Nanobody design against a DUF448 domain-containing protein

The target was a DUF448 domain-containing protein from Bacillota, possibly a single domain of it: MKKRKTPMRMCIACHEMKAKKELIRVVKSPEGEINIDLKGKVPGRGAYLCKNQICMDMAAKRRQLEKAFSIKIEQEVYEKLKAQLNEGEVD

The starting nanobody, numbered sequentially rather than by an antibody scheme: QVQLVESGGGLVQAGGSLRLSCAASGYTESYKVMGWFRQAPGKEREGVAAMFLGDGRTLYADSVKGRFTISRDKGKNTVYLQMDSLKPEDTATYYCAASRSTSFVARYAQWGQGTQVTVSS

The two are predicted to dock like this:
């Protein structure tokens, strides 16, 4: 029996439930900026994605972040998010 | 040291099939994800398919879902990509990739040297 429950969230792209540490949180700030929230402490509306390029590309192609945040998202923003994803990975 | 060696690429007519293989040498039991990326000339490298080795779950790019199947021999260091109903748009260099984390991100994956797949119309 587990003594502690790991927080779980669903990836918006593949719909799998995963521990929050295995996901990135994408946040729309009150000012409308969209960034990856690495620490999970940024206020605002959030959506979760797996830390992989397949899920990021799926979310972009399907416009899932646009639907989640109710705004138009330019391609430049998606490219910024992919760059942030790559910079946050260290094996 | 771990090396990934791809094979099975070639020239095929549209509608045809190819099966890519990726043999990993060295200590592979720490890998958590194995899969495939591809890159066509003038385009960014894109993820194609991934297999999460802990539970066998698979993930496919929308452009290949239903046509490509990733698989792995149990207890083997080999991952396969079965490619059916090939289209000219599938023409690219295909790279096997493996990661010791549950992340499957191009920058941090271990990479093979690639195998060319060319689909003629």
């Amino acid at each position: 029996m587990k003594k502690r429950k790991t927080p779980m969230r669903m990836c918006i792209a593949c719909h799998e439930m995963k521990a929050k540490k295995e996901l990135i949180r994408v946040v729309k700030s009150p000012e409308g900026e969209i960034n990856i929230d690495l620490k999970g402490k940024v206020p605002g509306r959030g959506a979760y994605l797996c830390k992989n390029q397949i899920c990021m590309d799926m979310a972009a192609k399907r416009r899932q972040l646009e639907k989640a945040f109710s705004i138009k998202i330019e391609q430049e923003v998606y490219e910024k998010l992919k760059a942030q994803l790559n910079e946050g990975e260290v094996d | 040291q771990v090396q990934l060696v791809e094979s099975g690429g070639g020239l095929v007519q549209a509608g045809g099939s190819l099966r890519l293989s990726c043999a990993a040498s060295g200590y592979t039991e720490s890998y958590k994800v194995m899969g495939w990326f591809r890159q066509a000339p003038g385009k960014e490298r894109e993820g194609v398919a991934a297999m999460f080795l802990g539970d066998g779950r698979t993930l496919y790019a929308d452009s290949v879902k239903g046509r490509f199947t990733i698989s792995r021999d149990k207890g083997k260091n080999t991952v396969y990509l079965q490619m059916d109903s090939l289209k000219p748009e599938d023409t690219a260099t295909y790279y096997c990739a493996a990661s010791r984390s549950t992340s499957f991100v191009a920058r941090y994956a271990q990479w093979g040297q690639g195998t060319q797949v060319t689909v003629s119309s």

Every structure and outcome here reflects a model's view of the interface, and none was measured in a lab.

The first step was S99G, and its predicted effect on binding, judged against the starting design, was a large reduction. Ser99, in the binder's CDR3, had no stable contact with the target, yet with glycine the complex could not be modelled reliably. Lost contacts did not explain this, though glycine may have loosened the loop. The starting design remained the reference.

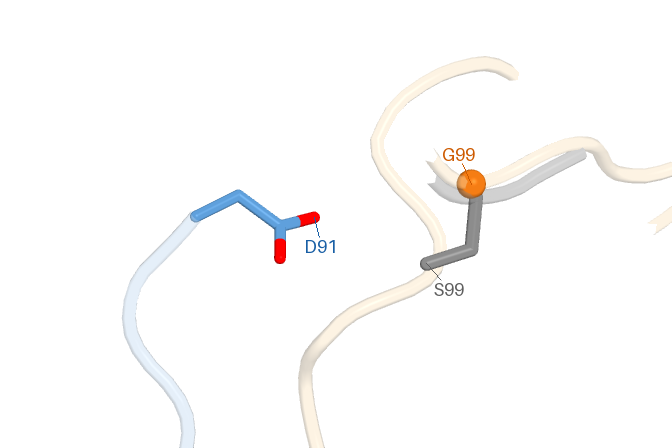
S99G laid onto the earlier design's pose near target Asp91, with the old side chain gray, the new one orange and target residues blue. Only one of the repeated predictions is pictured each time, with dashes for its possible hydrogen bonds; a bond that most other predictions lack is treated as absent in the text.

The binder carrying A106P/Y108H, both in CDR3, was predicted to outperform the reference. Ala106 had made a backbone hydrogen bond to target Gln53, whereas proline, which has no amide hydrogen, rested against that residue. His108 kept the tyrosine's contact with target Val90 and added a hydrogen bond to the backbone of Gly88. A stiffer loop or the new bond could have helped, but their shares could not be separated. The pair became the reference.

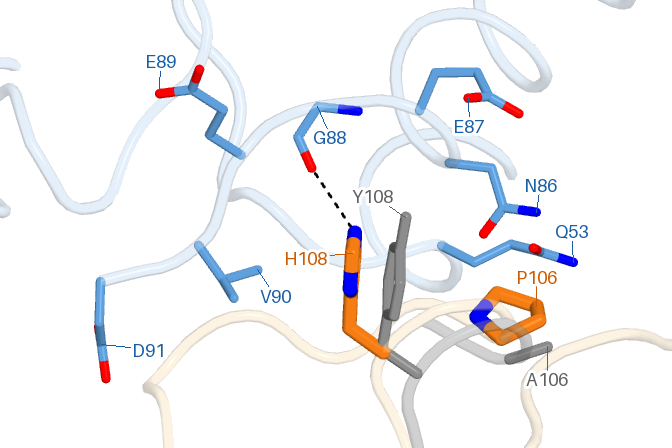
A106P/Y108H with target Gln53 and the stretch from Asn86 to Asp91.

Next came L59F/F104A, which sharply lowered the predicted affinity. In CDR2, Leu59 had lain against the target's helical Ile54 and Cys55. In CDR3, Phe104 had touched target Asn52 and formed main-chain hydrogen bonds with Lys51 and Gln53. The variant had no dependable binding position. Crowding at 59 or loss of the ring at 104 could have been responsible, and both mutations were dropped.

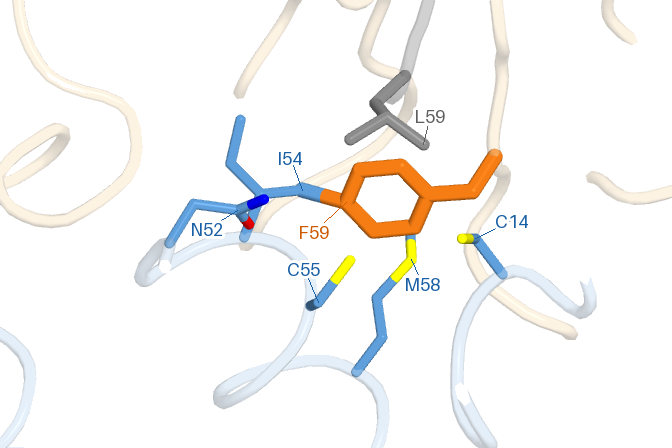
L59F with target Cys14, Asn52, Ile54, Cys55 and Met58.

Upon R57P, the complex was predicted to form far less readily. Arg57 in CDR2 had made a salt bridge with Glu16 on a target strand, despite the like charge of nearby Lys18. With proline, the model could not place the binder with confidence. Removing the charge and constraining the backbone were both plausible causes, and arginine stayed.

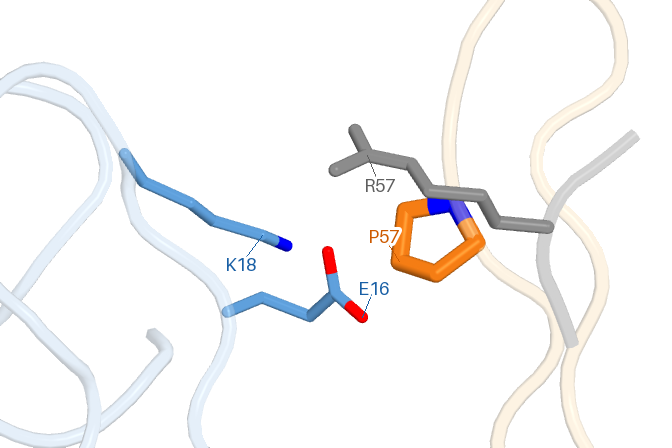
R57P with target Glu16 and Lys18.

The computed effect of L59N on binding was neutral. Asparagine gave up the leucine's contact with target Cys55, kept Ile54 and hydrogen-bonded to Asn52. Elsewhere, binder Ser101 reached target Val90 and the backbone of binder Thr102 bonded to Asp91. Polar contacts apparently made up for lost hydrophobic packing, but the mutation was not carried forward.

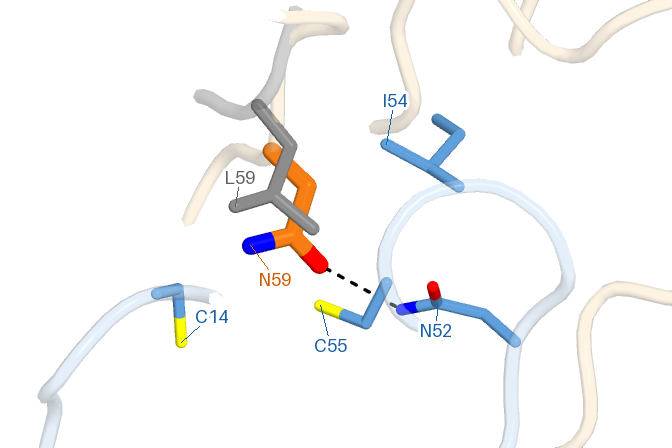
L59N with target Cys14, Asn52, Ile54 and Cys55.

With H108K, the binder roughly matched the reference in predicted binding. Lysine lost the histidine's bond to target Gly88 and its packing against Val90, and only grazed Glu89. This suggested that those contacts were dispensable, or that a positive charge near the acidic end of the target offset their loss. His108 was retained.

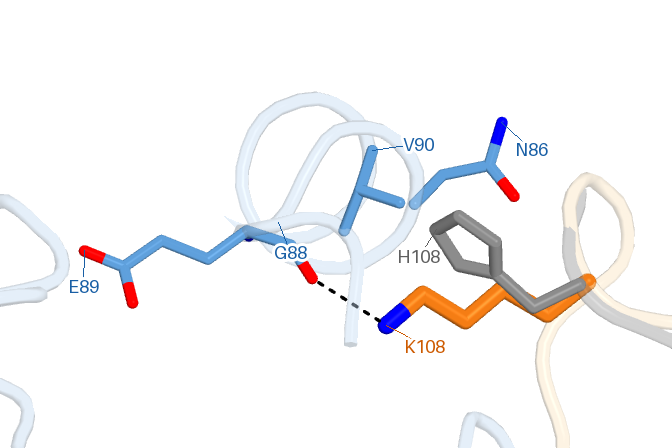
H108K with target Asn86, Gly88, Glu89 and Val90.

The following step, S103G, lowered the expected affinity greatly. Ser103 in CDR3 had only brushed target Lys51 and Val90, but the glycine variant yielded no trustworthy complex. Such light contacts hardly accounted for the loss. More likely, added flexibility unsettled the backbone next to the binder's Phe104. The mutation was discarded.

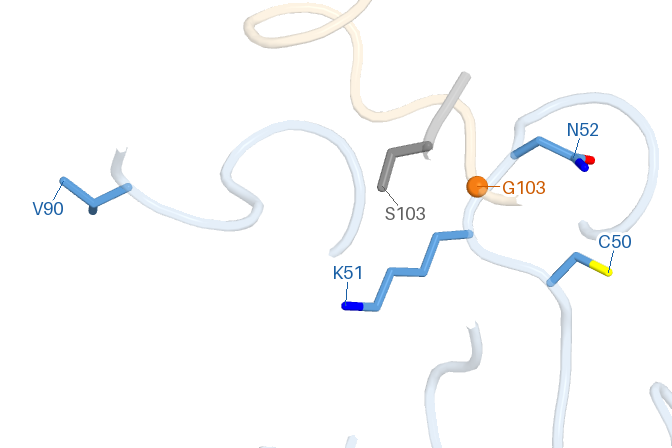
S103G with target Cys50, Lys51, Asn52 and Val90.

Upon S103D, the modelled complex formed about as readily as the reference. Aspartate sat against target Lys51 more fully than serine had, although no salt bridge appeared. The position evidently tolerated a negative charge without profiting from it, and the reference was unchanged.

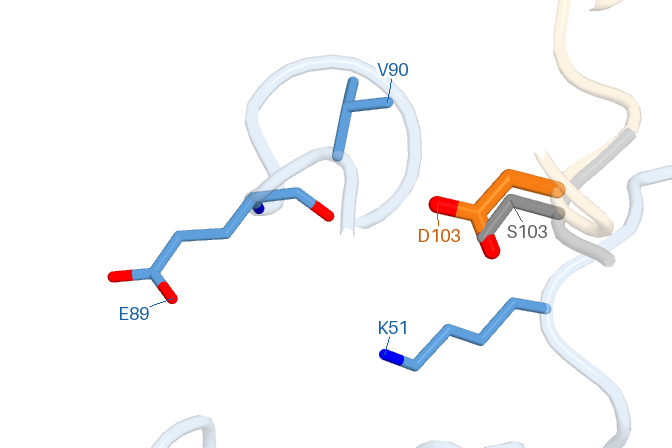
S103D with target Lys51, Glu89 and Val90.

For P106T, the predicted effect on binding was a reduction. Proline had packed against target Gln53, while threonine hydrogen-bonded to Asn86 through both backbone and side chain. Binder Arg107 gained contact with Glu87 but lost its own backbone bond to Asn86, and His108 lost its bond to Gly88. The new bonds thus seemed to come at the neighbors' expense, perhaps because proline had been holding the loop in shape. Pro106 stayed.

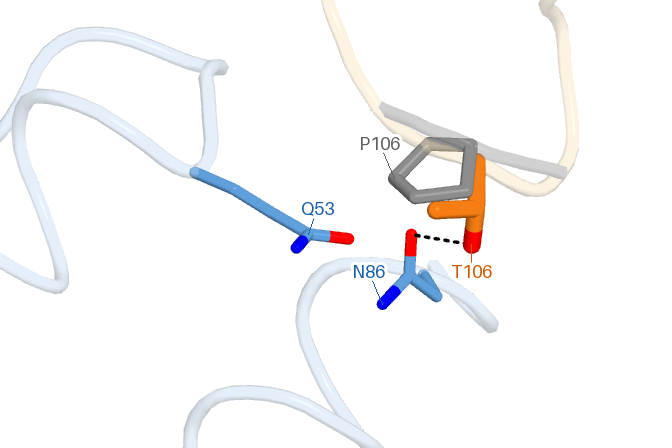
P106T with target Gln53 and Asn86.

The binder bearing S103Y outperformed the reference in predicted binding. Where serine had made only glancing contact, tyrosine packed against target Ile24, Lys51, Leu85 and Gly88. Binder His108 shifted its backbone partner from Gly88 to Glu87. The ring probably helped by covering hydrophobic surface that serine and aspartate were too short to reach. This variant became the reference.

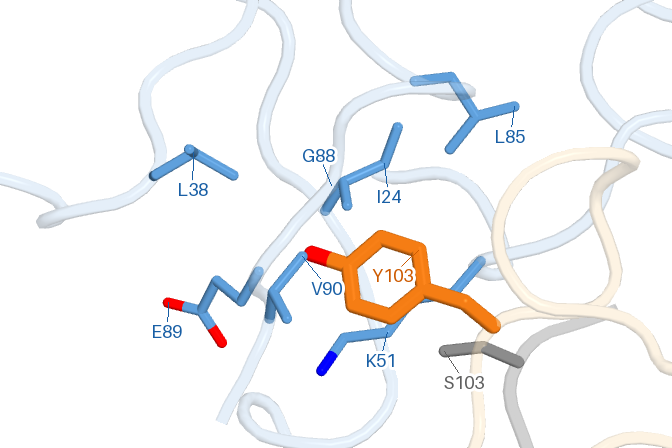
S103Y with target Ile24, Leu38, Lys51, Leu85 and Gly88 to Val90.

Then came T102G, which raised the predicted affinity. Threonine and glycine at this CDR3 position both just skimmed target Lys51, so the contacts offered no explanation. Glycine may have allowed a backbone turn that seated the binder's Tyr103 more comfortably. It was carried into the new reference.

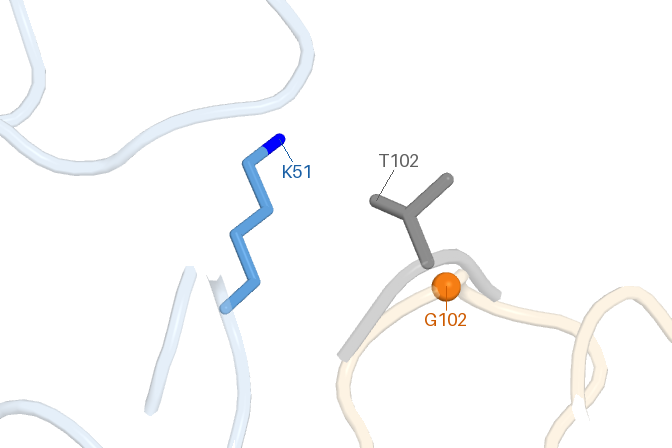
T102G with target Lys51.

Upon V105T/A109V, both in CDR3, the complex was expected to form about as readily as before. Threonine, similar in shape to valine, preserved the packing against target Asn52, Leu85 and Asn86 and added a hydrogen bond to Asn86. Binder His108 also bonded to that residue's backbone, while position 109 had no lasting target contact in either form. The extra bonds brought no net benefit, possibly because burying a hydroxyl has a cost. Neither mutation was kept.

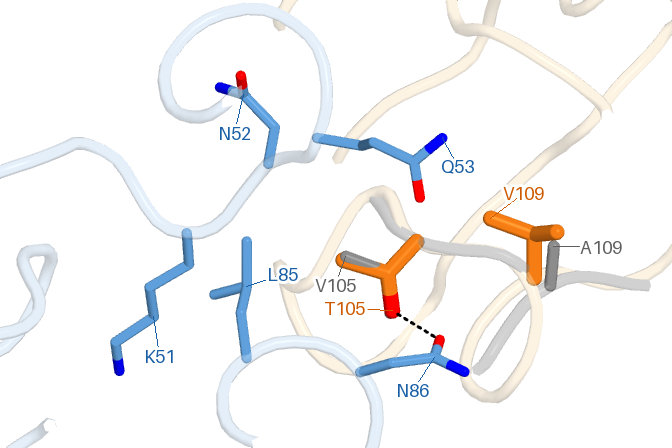
V105T/A109V with target Lys51, Asn52, Gln53, Leu85 and Asn86.

The modelled effect of M34V/L53A on binding was neutral. Neither the binder's Met34 in CDR1 nor its Leu53 in CDR2 engaged the target consistently, and nor did their smaller replacements. Binder Arg57 gained some packing against target Glu16, to no evident advantage. The reference stood.

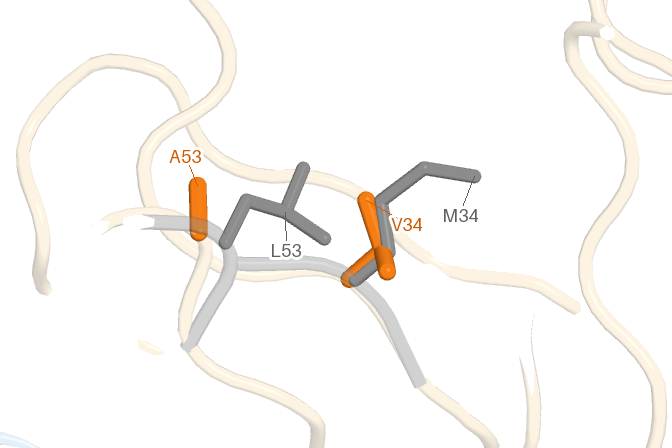
M34V/L53A, with no target residue close enough to be drawn.

Carrying Y103V, the binder was predicted to underperform the reference. Tyrosine had spanned target Lys51, Leu85, Gly88 and Glu89, whereas valine reached only Lys51 and Val90. Binder Arg107 and His108 lost packing and a hydrogen bond, respectively, at target Glu87, and His108 turned to Asn86 and Gly88. Hydrophobicity alone appeared insufficient without the ring's reach, so tyrosine stayed.

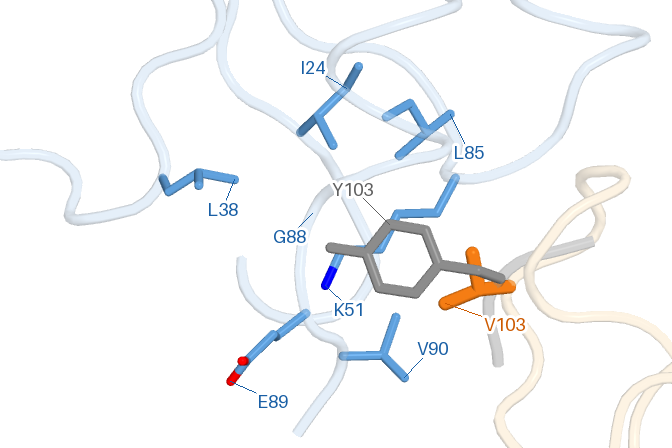
Y103V with target Ile24, Leu38, Lys51, Leu85 and Gly88 to Val90.

With S101T, the computed affinity was neither raised nor lowered. Neither side chain at this CDR3 position held a contact with the target, so the added methyl group presumably had nothing to bind. It was not adopted.

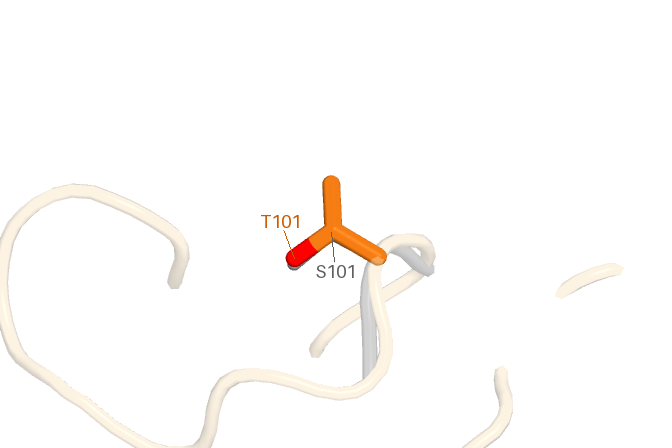
S101T, with no target residue near enough to be drawn.

Upon D55S/V105T, the complex was predicted to form less readily. Binder position 55, in CDR2, made no persistent target contact as aspartate or serine. Thr105 again hydrogen-bonded to target Asn86 and packed against it and Leu85, but this time lost Asn52. Binder His108 traded its bond to Glu87 for packing against Asn86. Since V105T had appeared in a neutral pair, an indirect effect of D55S was possible, but neither mutation was tested alone. Both were dropped.

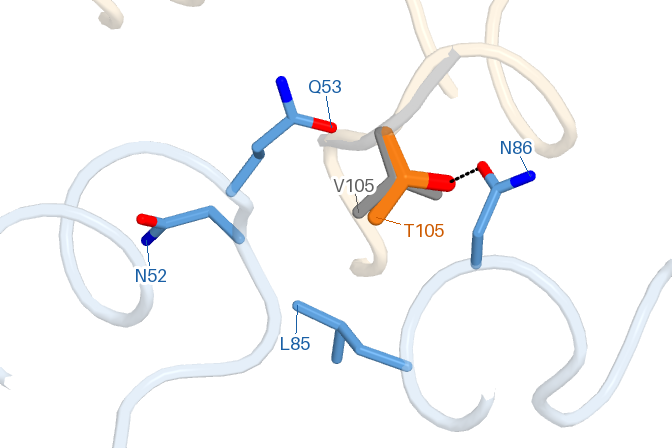
V105T with target Asn52, Gln53, Leu85 and Asn86.

The best design combined T102G/S103Y/A106P/Y108H and was predicted to bind far better than the start, with a confidently modelled interface: QVQLVESGGGLVQAGGSLRLSCAASGYTESYKVMGWFRQAPGKEREGVAAMFLGDGRTLYADSVKGRFTISRDKGKNTVYLQMDSLKPEDTATYYCAASRSGYFVPRHAQWGQGTQVTVSS

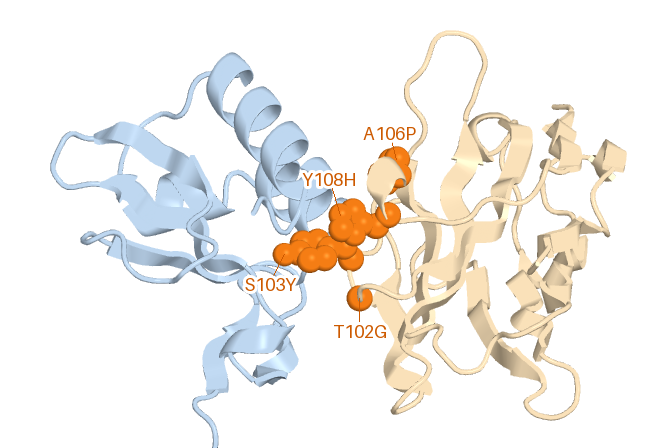
The whole final complex, with the target pale blue, the binder pale orange and the side chains that differ from the start as orange spheres.

The predictions favored a binder whose CDR3 bridged the target's Lys51 to Ile54 segment and its Leu85 to Glu89 stretch. Position 103 did best with a large aromatic side chain reaching Leu85, preceded by glycine at 102. Phe104 supplied main-chain pairing with target Lys51 and Gln53, although its ring was never tested separately. Valine sufficed at 105, proline was preferred to threonine at 106, and Arg107 bonded to target Asn86 and formed a salt bridge with Glu87. Position 108 accepted histidine or lysine when the two were compared.

Outside CDR3, the predictions favored keeping Arg57 opposite target Glu16, and either leucine or asparagine at 59 against target Ile54. The framework contacts, Phe37 and Arg45 with target Gln53 and Asp62 with target Met58 and Arg62, were never varied. The predictions argued against glycine at 99 or 103, proline at 57, and the pairs L59F/F104A and D55S/V105T. Extra hydrogen bonds alone were a poor guide, and aromatic coverage and a suitable loop shape appeared to matter more.